# Substitutions in an antibody Fv against an MBG domain-containing protein

The target was an MBG domain-containing protein from Algoriphagus aestuariicola.

Target sequence: EGNLEITERAIEVTADDQTKVYGEADPALTYQITSGSLAFSDAFTGALGRDAGEDVGNYAITQGTLALSSNYDLSFVEGNLEIT

Starting Fv, with each chain numbered sequentially: VH: QVQLVQSGGEVKKPGASVKVSCKASGYTFTNDQISWVRQAPGQGLEWMGWIIPADGQTNYEQKFQGRVTMTTDTSTGTAYMELRSLTSDDTAVYYCARVYQDYYNPDTSMAMDVWGQGTTVTVSS VL: DIQLTQSPDSLAVSLGERATINCKSSQSLYLKNLKKNALAWYQQKPGQPPKLLIYWASTRASGVPDRFSGSGSGTDFTLTISSLQAEDVAVYYCQQLAAVPWTFGGGTKVDIK

Folding the sequences together gives this model.
Amino acid sequence: EGNLEITERAIEVTADDQTKVYGEADPALTYQITSGSLAFSDAFTGALGRDAGEDVGNYAITQGTLALSSNYDLSFVEGNLEIT
Amino acid sequence: QVQLVQSGGEVKKPGASVKVSCKASGYTFTNDQISWVRQAPGQGLEWMGWIIPADGQTNYEQKFQGRVTMTTDTSTGTAYMELRSLTSDDTAVYYCARVYQDYYNPDTSMAMDVWGQGTTVTVSS
Amino acid sequence: DIQLTQSPDSLAVSLGERATINCKSSQSLYLKNLKKNALAWYQQKPGQPPKLLIYWASTRASGVPDRFSGSGSGTDFTLTISSLQAEDVAVYYCQQLAAVPWTFGGGTKVDIK
Repeated sequence: EGNLEITERAIEVTADDQTKVYGEADPALTYQITSGSLAFSDAFTGALGRDAGEDVGNYAITQGTLALSSNYDLSFVEGNLEIT
Repeated sequence: QVQLVQSGGEVKKPGASVKVSCKASGYTFTNDQISWVRQAPGQGLEWMGWIIPADGQTNYEQKFQGRVTMTTDTSTGTAYMELRSLTSDDTAVYYCARVYQDYYNPDTSMAMDVWGQGTTVTVSS
Repeated sequence: DIQLTQSPDSLAVSLGERATINCKSSQSLYLKNLKKNALAWYQQKPGQPPKLLIYWASTRASGVPDRFSGSGSGTDFTLTISSLQAEDVAVYYCQQLAAVPWTFGGGTKVDIK
């Protein structure tokens, strides 16, 4: 009797850079799949986050709770929110 | 305080549609997802789908695909779930729930931390 | 889809005694990038919506009494009520949030013996 091994599906997600003017509400934080793909009808759970702060400056857009099941090997590339 | 208040119960005939509202207050509506869960009489919880108010993205459980539409009105902080082509199997209490996400603090959870009071939908011929 | 199996279906426990509820997942709920197990526990009393007790398998939600604790990882999870109180009579559900569709266990009814 033989075995079938199913290994993790590689996928890379990169957060889009964003800007806003001091005092404005944050734009929606968005991302792109930059390598690999989702299989079947799978979808991400969770959402992006960012470093806290509202002063003029730069804030990392982080993976936050964005996740996929254990069937995936998810890599994440941070983005930047610039407040001007 | 964070609160979700749902529209009142409804009695519907087979083939009709129902649209349940879920008014959010006490938090920034666009920061978190809204999930819809139903519970038939004497049964367990059944996840129907979620919507992301920030961009309108949805994910529906397969058995509801084609019959359900989830929307939001961010100006009023209200989520809606419409279920079409009702049958008696759709008789249930329908809940909306906030799915808390970690926007600024990675230590907080992704979970359904605040639930609406439920909306009873009865489908009878 | 990820299946969650709760056991037992019902449980009767004397006041002040320990109640133990198990939840077994058909697939690992471990999210590598977060280093967390995406499992939550809810309490539901008759006529009420569910109430969040535990998230990330073991983290108690705000305002939940210390007698509630969650443990486990991967595929095997446990909710423990260390000293059952009268107000703990309810149905308890586990939920996975590791993959859509998000699924619930079948529930465990806890009563006083």

Every structure and effect on binding here was predicted rather than measured, so each is at best a reasonable guess.

## Light N33→F

Light N33, in CDR-L1, lay against target Q63 and hydrogen-bonded to the backbone of target L66. With N33→F, predicted binding weakened relative to the starting design. The mutant could not be placed reliably, perhaps because phenylalanine cannot form side-chain hydrogen bonds at this polar site.

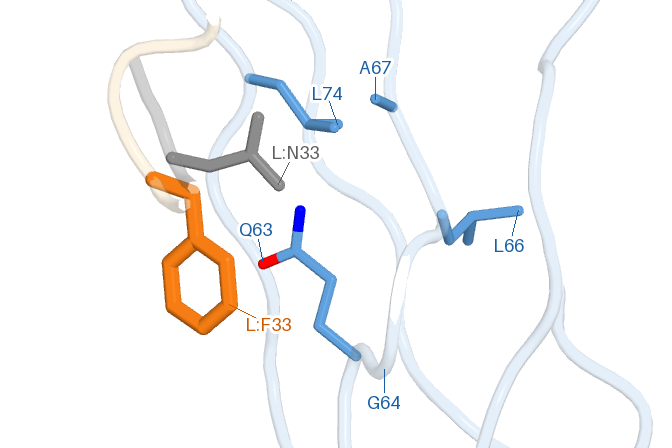
Light N33→F near target Q63 and L66, with the old side chain gray, the new one orange and target residues blue. The close-ups each come from a single predicted structure, whose polar contacts are dashed; the description keeps to bonds found in a majority of the models.

## Heavy Y103→Q

Heavy Y103, in CDR-H3, touched target D26, L29 and R50, hydrogen-bonding to D26 and, backbone to backbone, to R50. After Y103→Q, predicted affinity roughly held, and the substitution was not kept. Glutamine retained the backbone bond and rested against target G49, suggesting that the aromatic ring was dispensable.

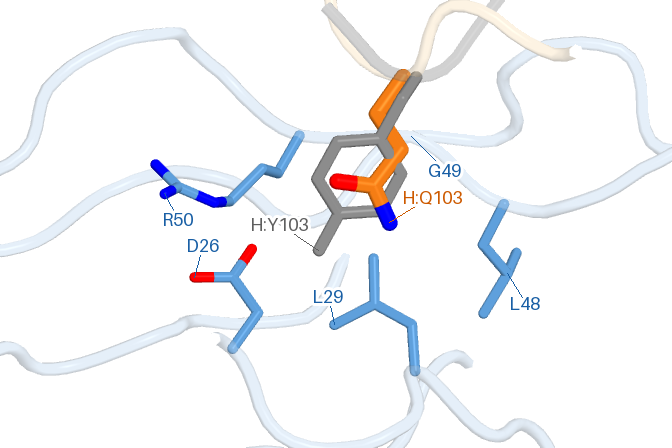
Heavy Y103→Q near target D26, G49 and R50.

## Heavy Y103→S and Y104→G, light K32→S

Next to heavy Y103, heavy Y104 hydrogen-bonded to target R50 and lay against R50 and A52. Light K32, in CDR-L1, formed a salt bridge with target E8. The predicted effect of replacing them with serine, glycine and serine was strongly unfavorable. No dependable pose emerged. Shortening three contacting side chains probably removed too much interface, though none could be blamed individually.

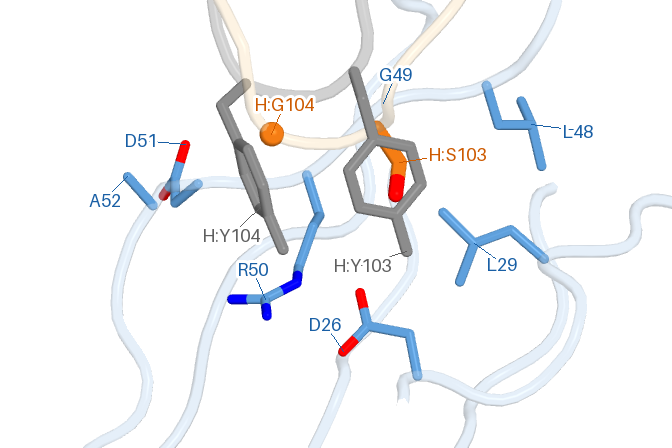
Heavy Y103→S and Y104→G near target D26, R50 and A52.

## Heavy D102→E

Heavy D102, in CDR-H3, only grazed target T65. With D102→E, computed binding weakened relative to the best design so far. Glutamate preserved the charge but found no stable contact, and so small a contact change did not explain the decline.

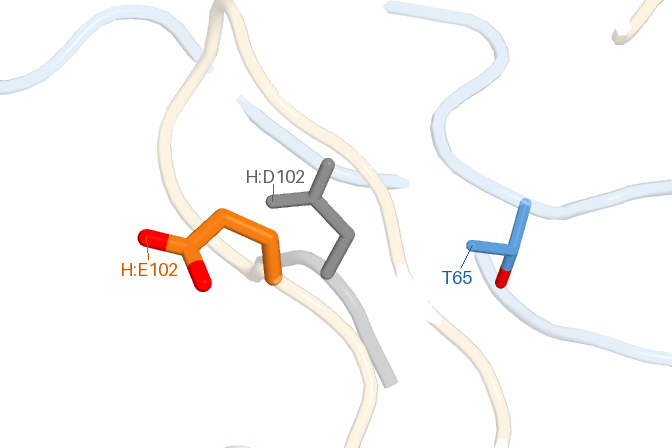
Heavy D102→E near target T65.

## Heavy D102→F, light N33→D and A98→P

Heavy D102 bordered target T65, light N33 engaged target Q63 and L66, and light A98, in CDR-L3, brushed target T45, L68 and S69. As a result of the three substitutions, predicted affinity fell sharply. The pose was uncertain, and the effects of added bulk, relocated charge and a stiffer backbone could not be separated.

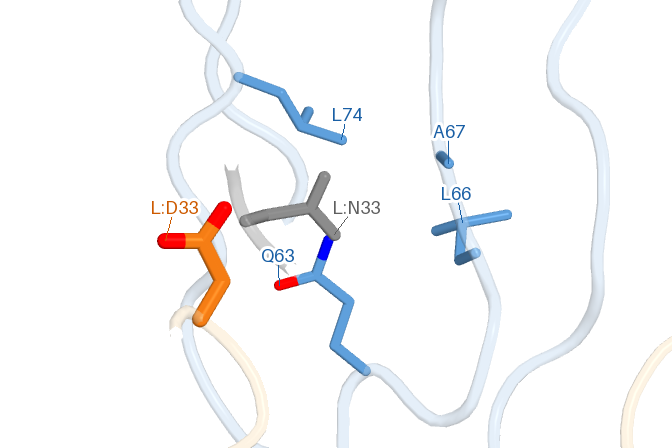
Light N33→D near target Q63 and L66.

## Heavy Y103→W

Tryptophan replaced the heavy-chain tyrosine that sat against target D26, L29 and R50. The modelled effect on binding was unfavorable. Its contacts could not be established, but the larger, rigid ring may have fitted this site poorly.

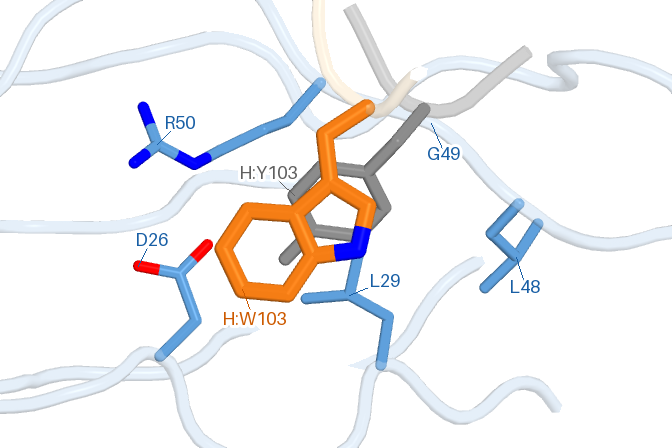
Heavy Y103→W near target D26, L29 and R50.

## Heavy Q101→M, D102→Q and M110→N

In CDR-H3, heavy Q101 rested on target A47, while heavy D102 skimmed target T65 and heavy M110 skimmed target T45, G46 and T65. With all three replaced, predicted binding weakened relative to the best design so far. The mutant had no trustworthy pose, leaving the cause unresolved.

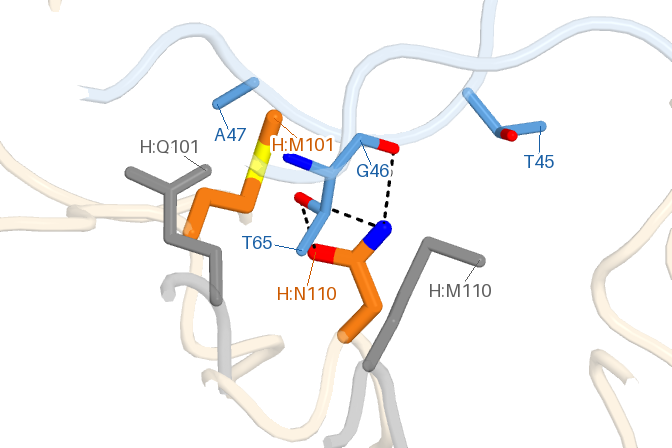
Heavy Q101→M and M110→N near target T45, A47 and T65.

## Light N33→S

Serine shortened the light-chain asparagine that contacted target Q63 and L66. After N33→S, expected affinity stayed about level, and the starting design remained the best so far. Serine hydrogen-bonded to target Q63 and touched target L74. Light Q27 and S28 gained hydrogen bonds to target N71 and S70, respectively, and light L34 met target Q63. A small, neutral hydrogen-bonding group apparently sufficed here.

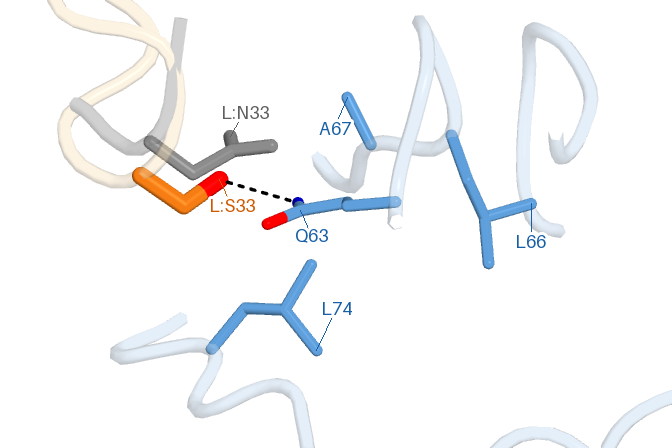
Light N33→S near target Q63 and L74.

## Heavy Y104→F, light N33→H

Heavy Y104 had hydrogen-bonded to target R50, and light N33 to the backbone of target L66. The predicted effect of the paired substitutions was favorable, and both were carried forward.

Phenylalanine lost the hydrogen bond but lay against target R50, D51 and A52. Histidine touched target Q63 and hydrogen-bonded to both it and the backbone of target G64. Light W102 gained a hydrogen bond to target T45, while heavy Q101 left target A47 and light K32 lost its salt bridge. Histidine's polar ring may have helped by combining packing with hydrogen bonding, but neither substitution was tested alone.

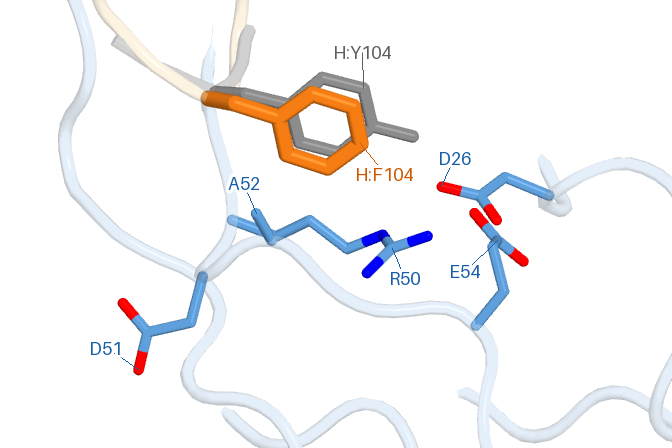
Heavy Y104→F near target R50, D51 and A52.

## Heavy W50→G, light H33→N

Heavy W50, in CDR-H2, made marginal contact with target F44, and light H33 engaged target Q63 and G64. With W50→G and H33→N, modelled binding weakened relative to the best design so far. Glycine made no lasting contact, asparagine resumed its bond to target L66, and the light K32 salt bridge returned. Losing either histidine's bonds or tryptophan's possible support of nearby loops could have been responsible.

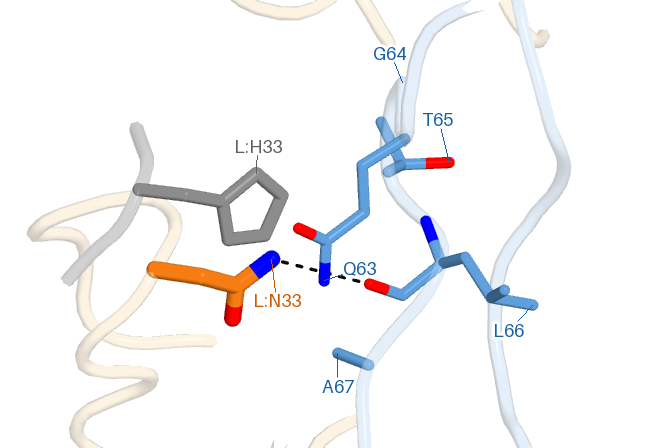
Light H33→N near target Q63, G64 and L66.

## Heavy W50→Y and N59→D

Heavy W50 and N59, both in CDR-H2, lightly touched target F44 and A43, respectively. As a result of W50→Y and N59→D, predicted affinity dropped steeply. Both faint contacts persisted, but light V100 shifted from target A43 to T45, and light W102 lost its bond to target T45. The damage may therefore have been indirect, through altered packing or charge near the junction of the two chains.

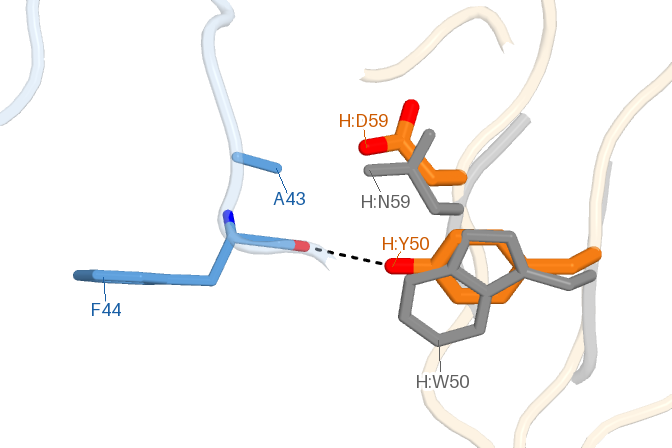
Heavy W50→Y and N59→D near target A43 and F44.

## Heavy M110→T, light H33→S

Heavy M110 now rested against target T65, while light H33 bonded to target Q63 and G64. The computed effect of replacing both was roughly neutral, and neither substitution was kept.

Threonine made no steady contact, but serine preserved a bond to target Q63. Light Q27, S28 and K32 gained polar contacts, while light A99, V100 and W102 each lost an interaction. Gains in CDR-L1 plausibly offset the losses elsewhere.

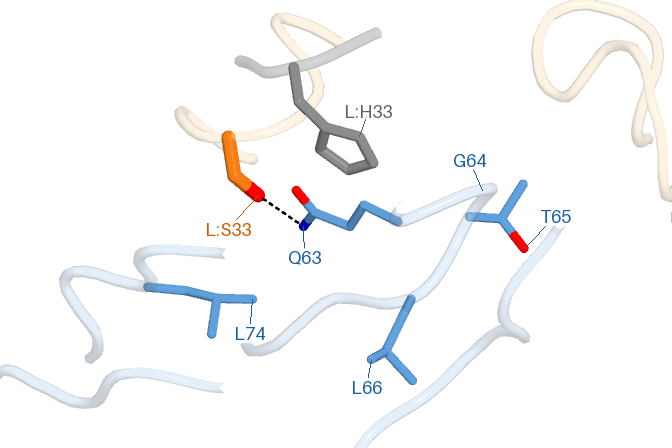
Light H33→S near target Q63 and G64.

## Light L97→T and A99→I

In CDR-L3, light L97 grazed target T45 and light A99 lay against target S69. With L97→T and A99→I, predicted binding weakened relative to the best design so far. Threonine made a backbone hydrogen bond to target T45, isoleucine still met target S69, and light H33 gained a bond to target L66. However, heavy Y103 lost its bond to target D26. The two β-branched side chains may have shifted the overall fit, though the contacts gave no clear explanation.

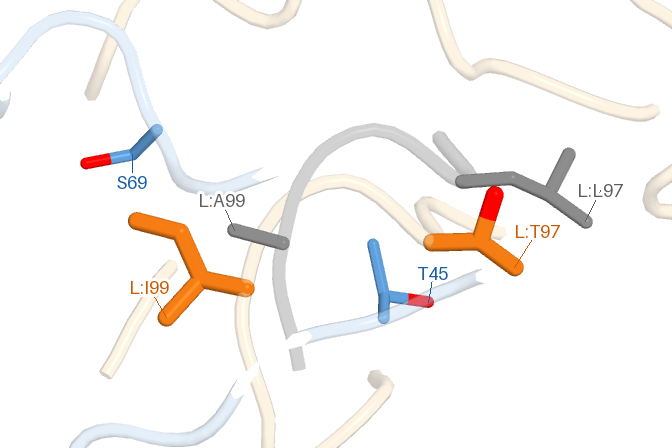
Light L97→T and A99→I near target T45 and S69.

## Heavy Y103→K

Heavy Y103 hydrogen-bonded to target D26 and the backbone of R50, and now lay against target G49 and R50. As a result of Y103→K, predicted affinity increased, and lysine was carried forward. It kept the backbone bond and formed a salt bridge with target D26. That attraction presumably outweighed repulsion from the nearby positive charge of target R50.

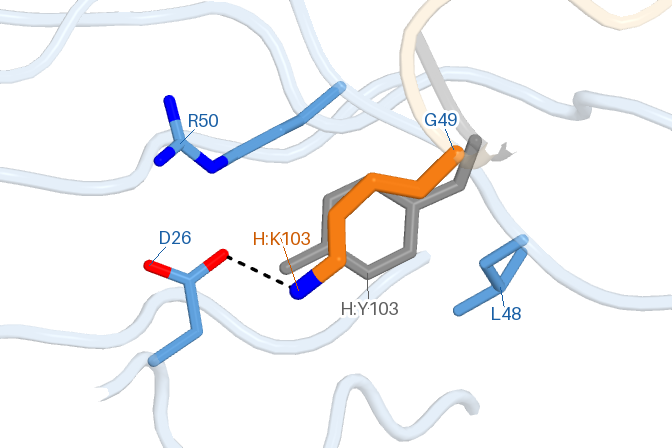
Heavy Y103→K near target D26 and R50.

## Heavy F104→Y, light L97→M and A98→P

Heavy F104 lay against target R50 and A52. Light L97 and A98 only brushed target T45, with light A98 also skimming target L68 and S69. The predicted effect of the three substitutions was favorable, and all were kept.

The restored tyrosine again hydrogen-bonded to target R50, and light M97 and P98 each made a backbone hydrogen bond to target T45. Light Q27 gained a bond to target S70, while light W102 lost its hold on target T45. Proline may have steadied CDR-L3 in a suitable shape, but its contribution could not be separated from the others.

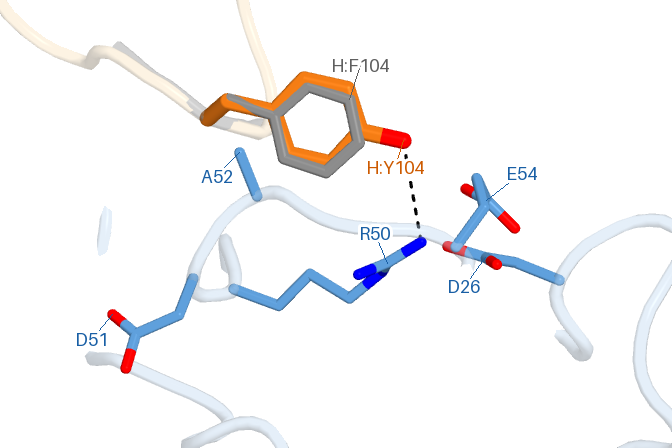
Heavy F104→Y near target R50 and A52.

## Heavy P106→K

Heavy P106, in CDR-H3, sat against target G64. With P106→K, computed binding weakened relative to the best design so far. The new lysine found no consistent partner. Heavy K103 gained a salt bridge with target E54, and heavy T108 and M110 met target T65, but the hydrogen bonds from heavy Q101 to target T65 and light P98 to target T45 disappeared. Proline's rigidity had probably helped position the loop.

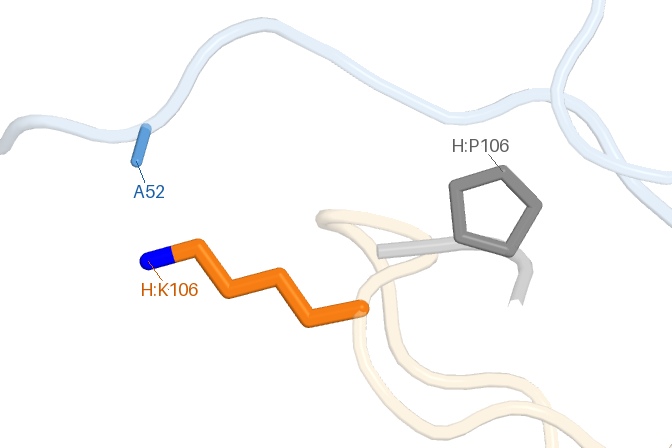
Heavy P106→K near target A52, with the old binder overlaid on the new pose.

## The best design overall

The best design carried heavy Y103→K and light N33→H, L97→M and A98→P, with heavy position 104 back at tyrosine. It was predicted to bind far better than the starting design, and its interface was modelled with confidence.

Final sequence: VH: QVQLVQSGGEVKKPGASVKVSCKASGYTFTNDQISWVRQAPGQGLEWMGWIIPADGQTNYEQKFQGRVTMTTDTSTGTAYMELRSLTSDDTAVYYCARVYQDKYNPDTSMAMDVWGQGTTVTVSS VL: DIQLTQSPDSLAVSLGERATINCKSSQSLYLKHLKKNALAWYQQKPGQPPKLLIYWASTRASGVPDRFSGSGSGTDFTLTISSLQAEDVAVYYCQQMPAVPWTFGGGTKVDIK

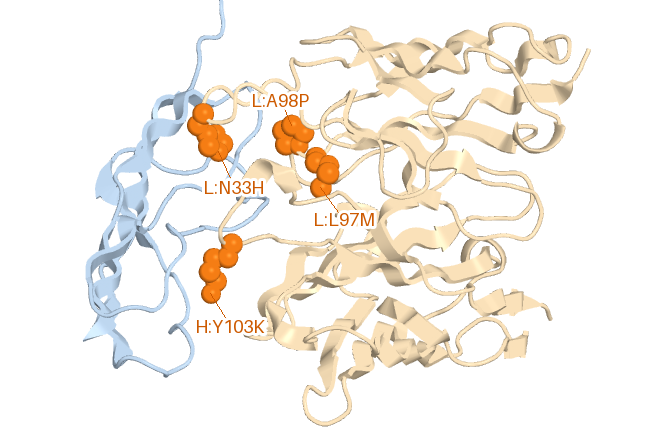
The final complex, with the target pale blue, the binder pale orange and side chains that differ from the start as orange spheres.

## What the predictions favored

In heavy CDR-H3, the predictions favored lysine at 103, pairing its charge with target D26 while its backbone bonded to target R50. Every improved design had an aromatic ring at heavy 104 against target R50 and A52. Proline was preferred to lysine at heavy 106, beside target G64, and heavy Q101 supplied a hydrogen bond to target T65.

At light 33, they favored a neutral hydrogen-bonding side chain near target Q63: histidine in the best design, with serine also tolerated. Light L31 and L34 provided nonpolar contacts with target A67 and T65. In CDR-L3, the favored combination placed the backbone of light M97 and P98 against target T45, with the small light A99 beside target S69.

The predictions argued against phenylalanine at light 33, tryptophan at heavy 103 and glutamate at heavy 102. Combined mutants also cautioned against disturbing heavy W50 and N59, placing β-branched residues at light 97 and 99, or shortening several contacting side chains at once.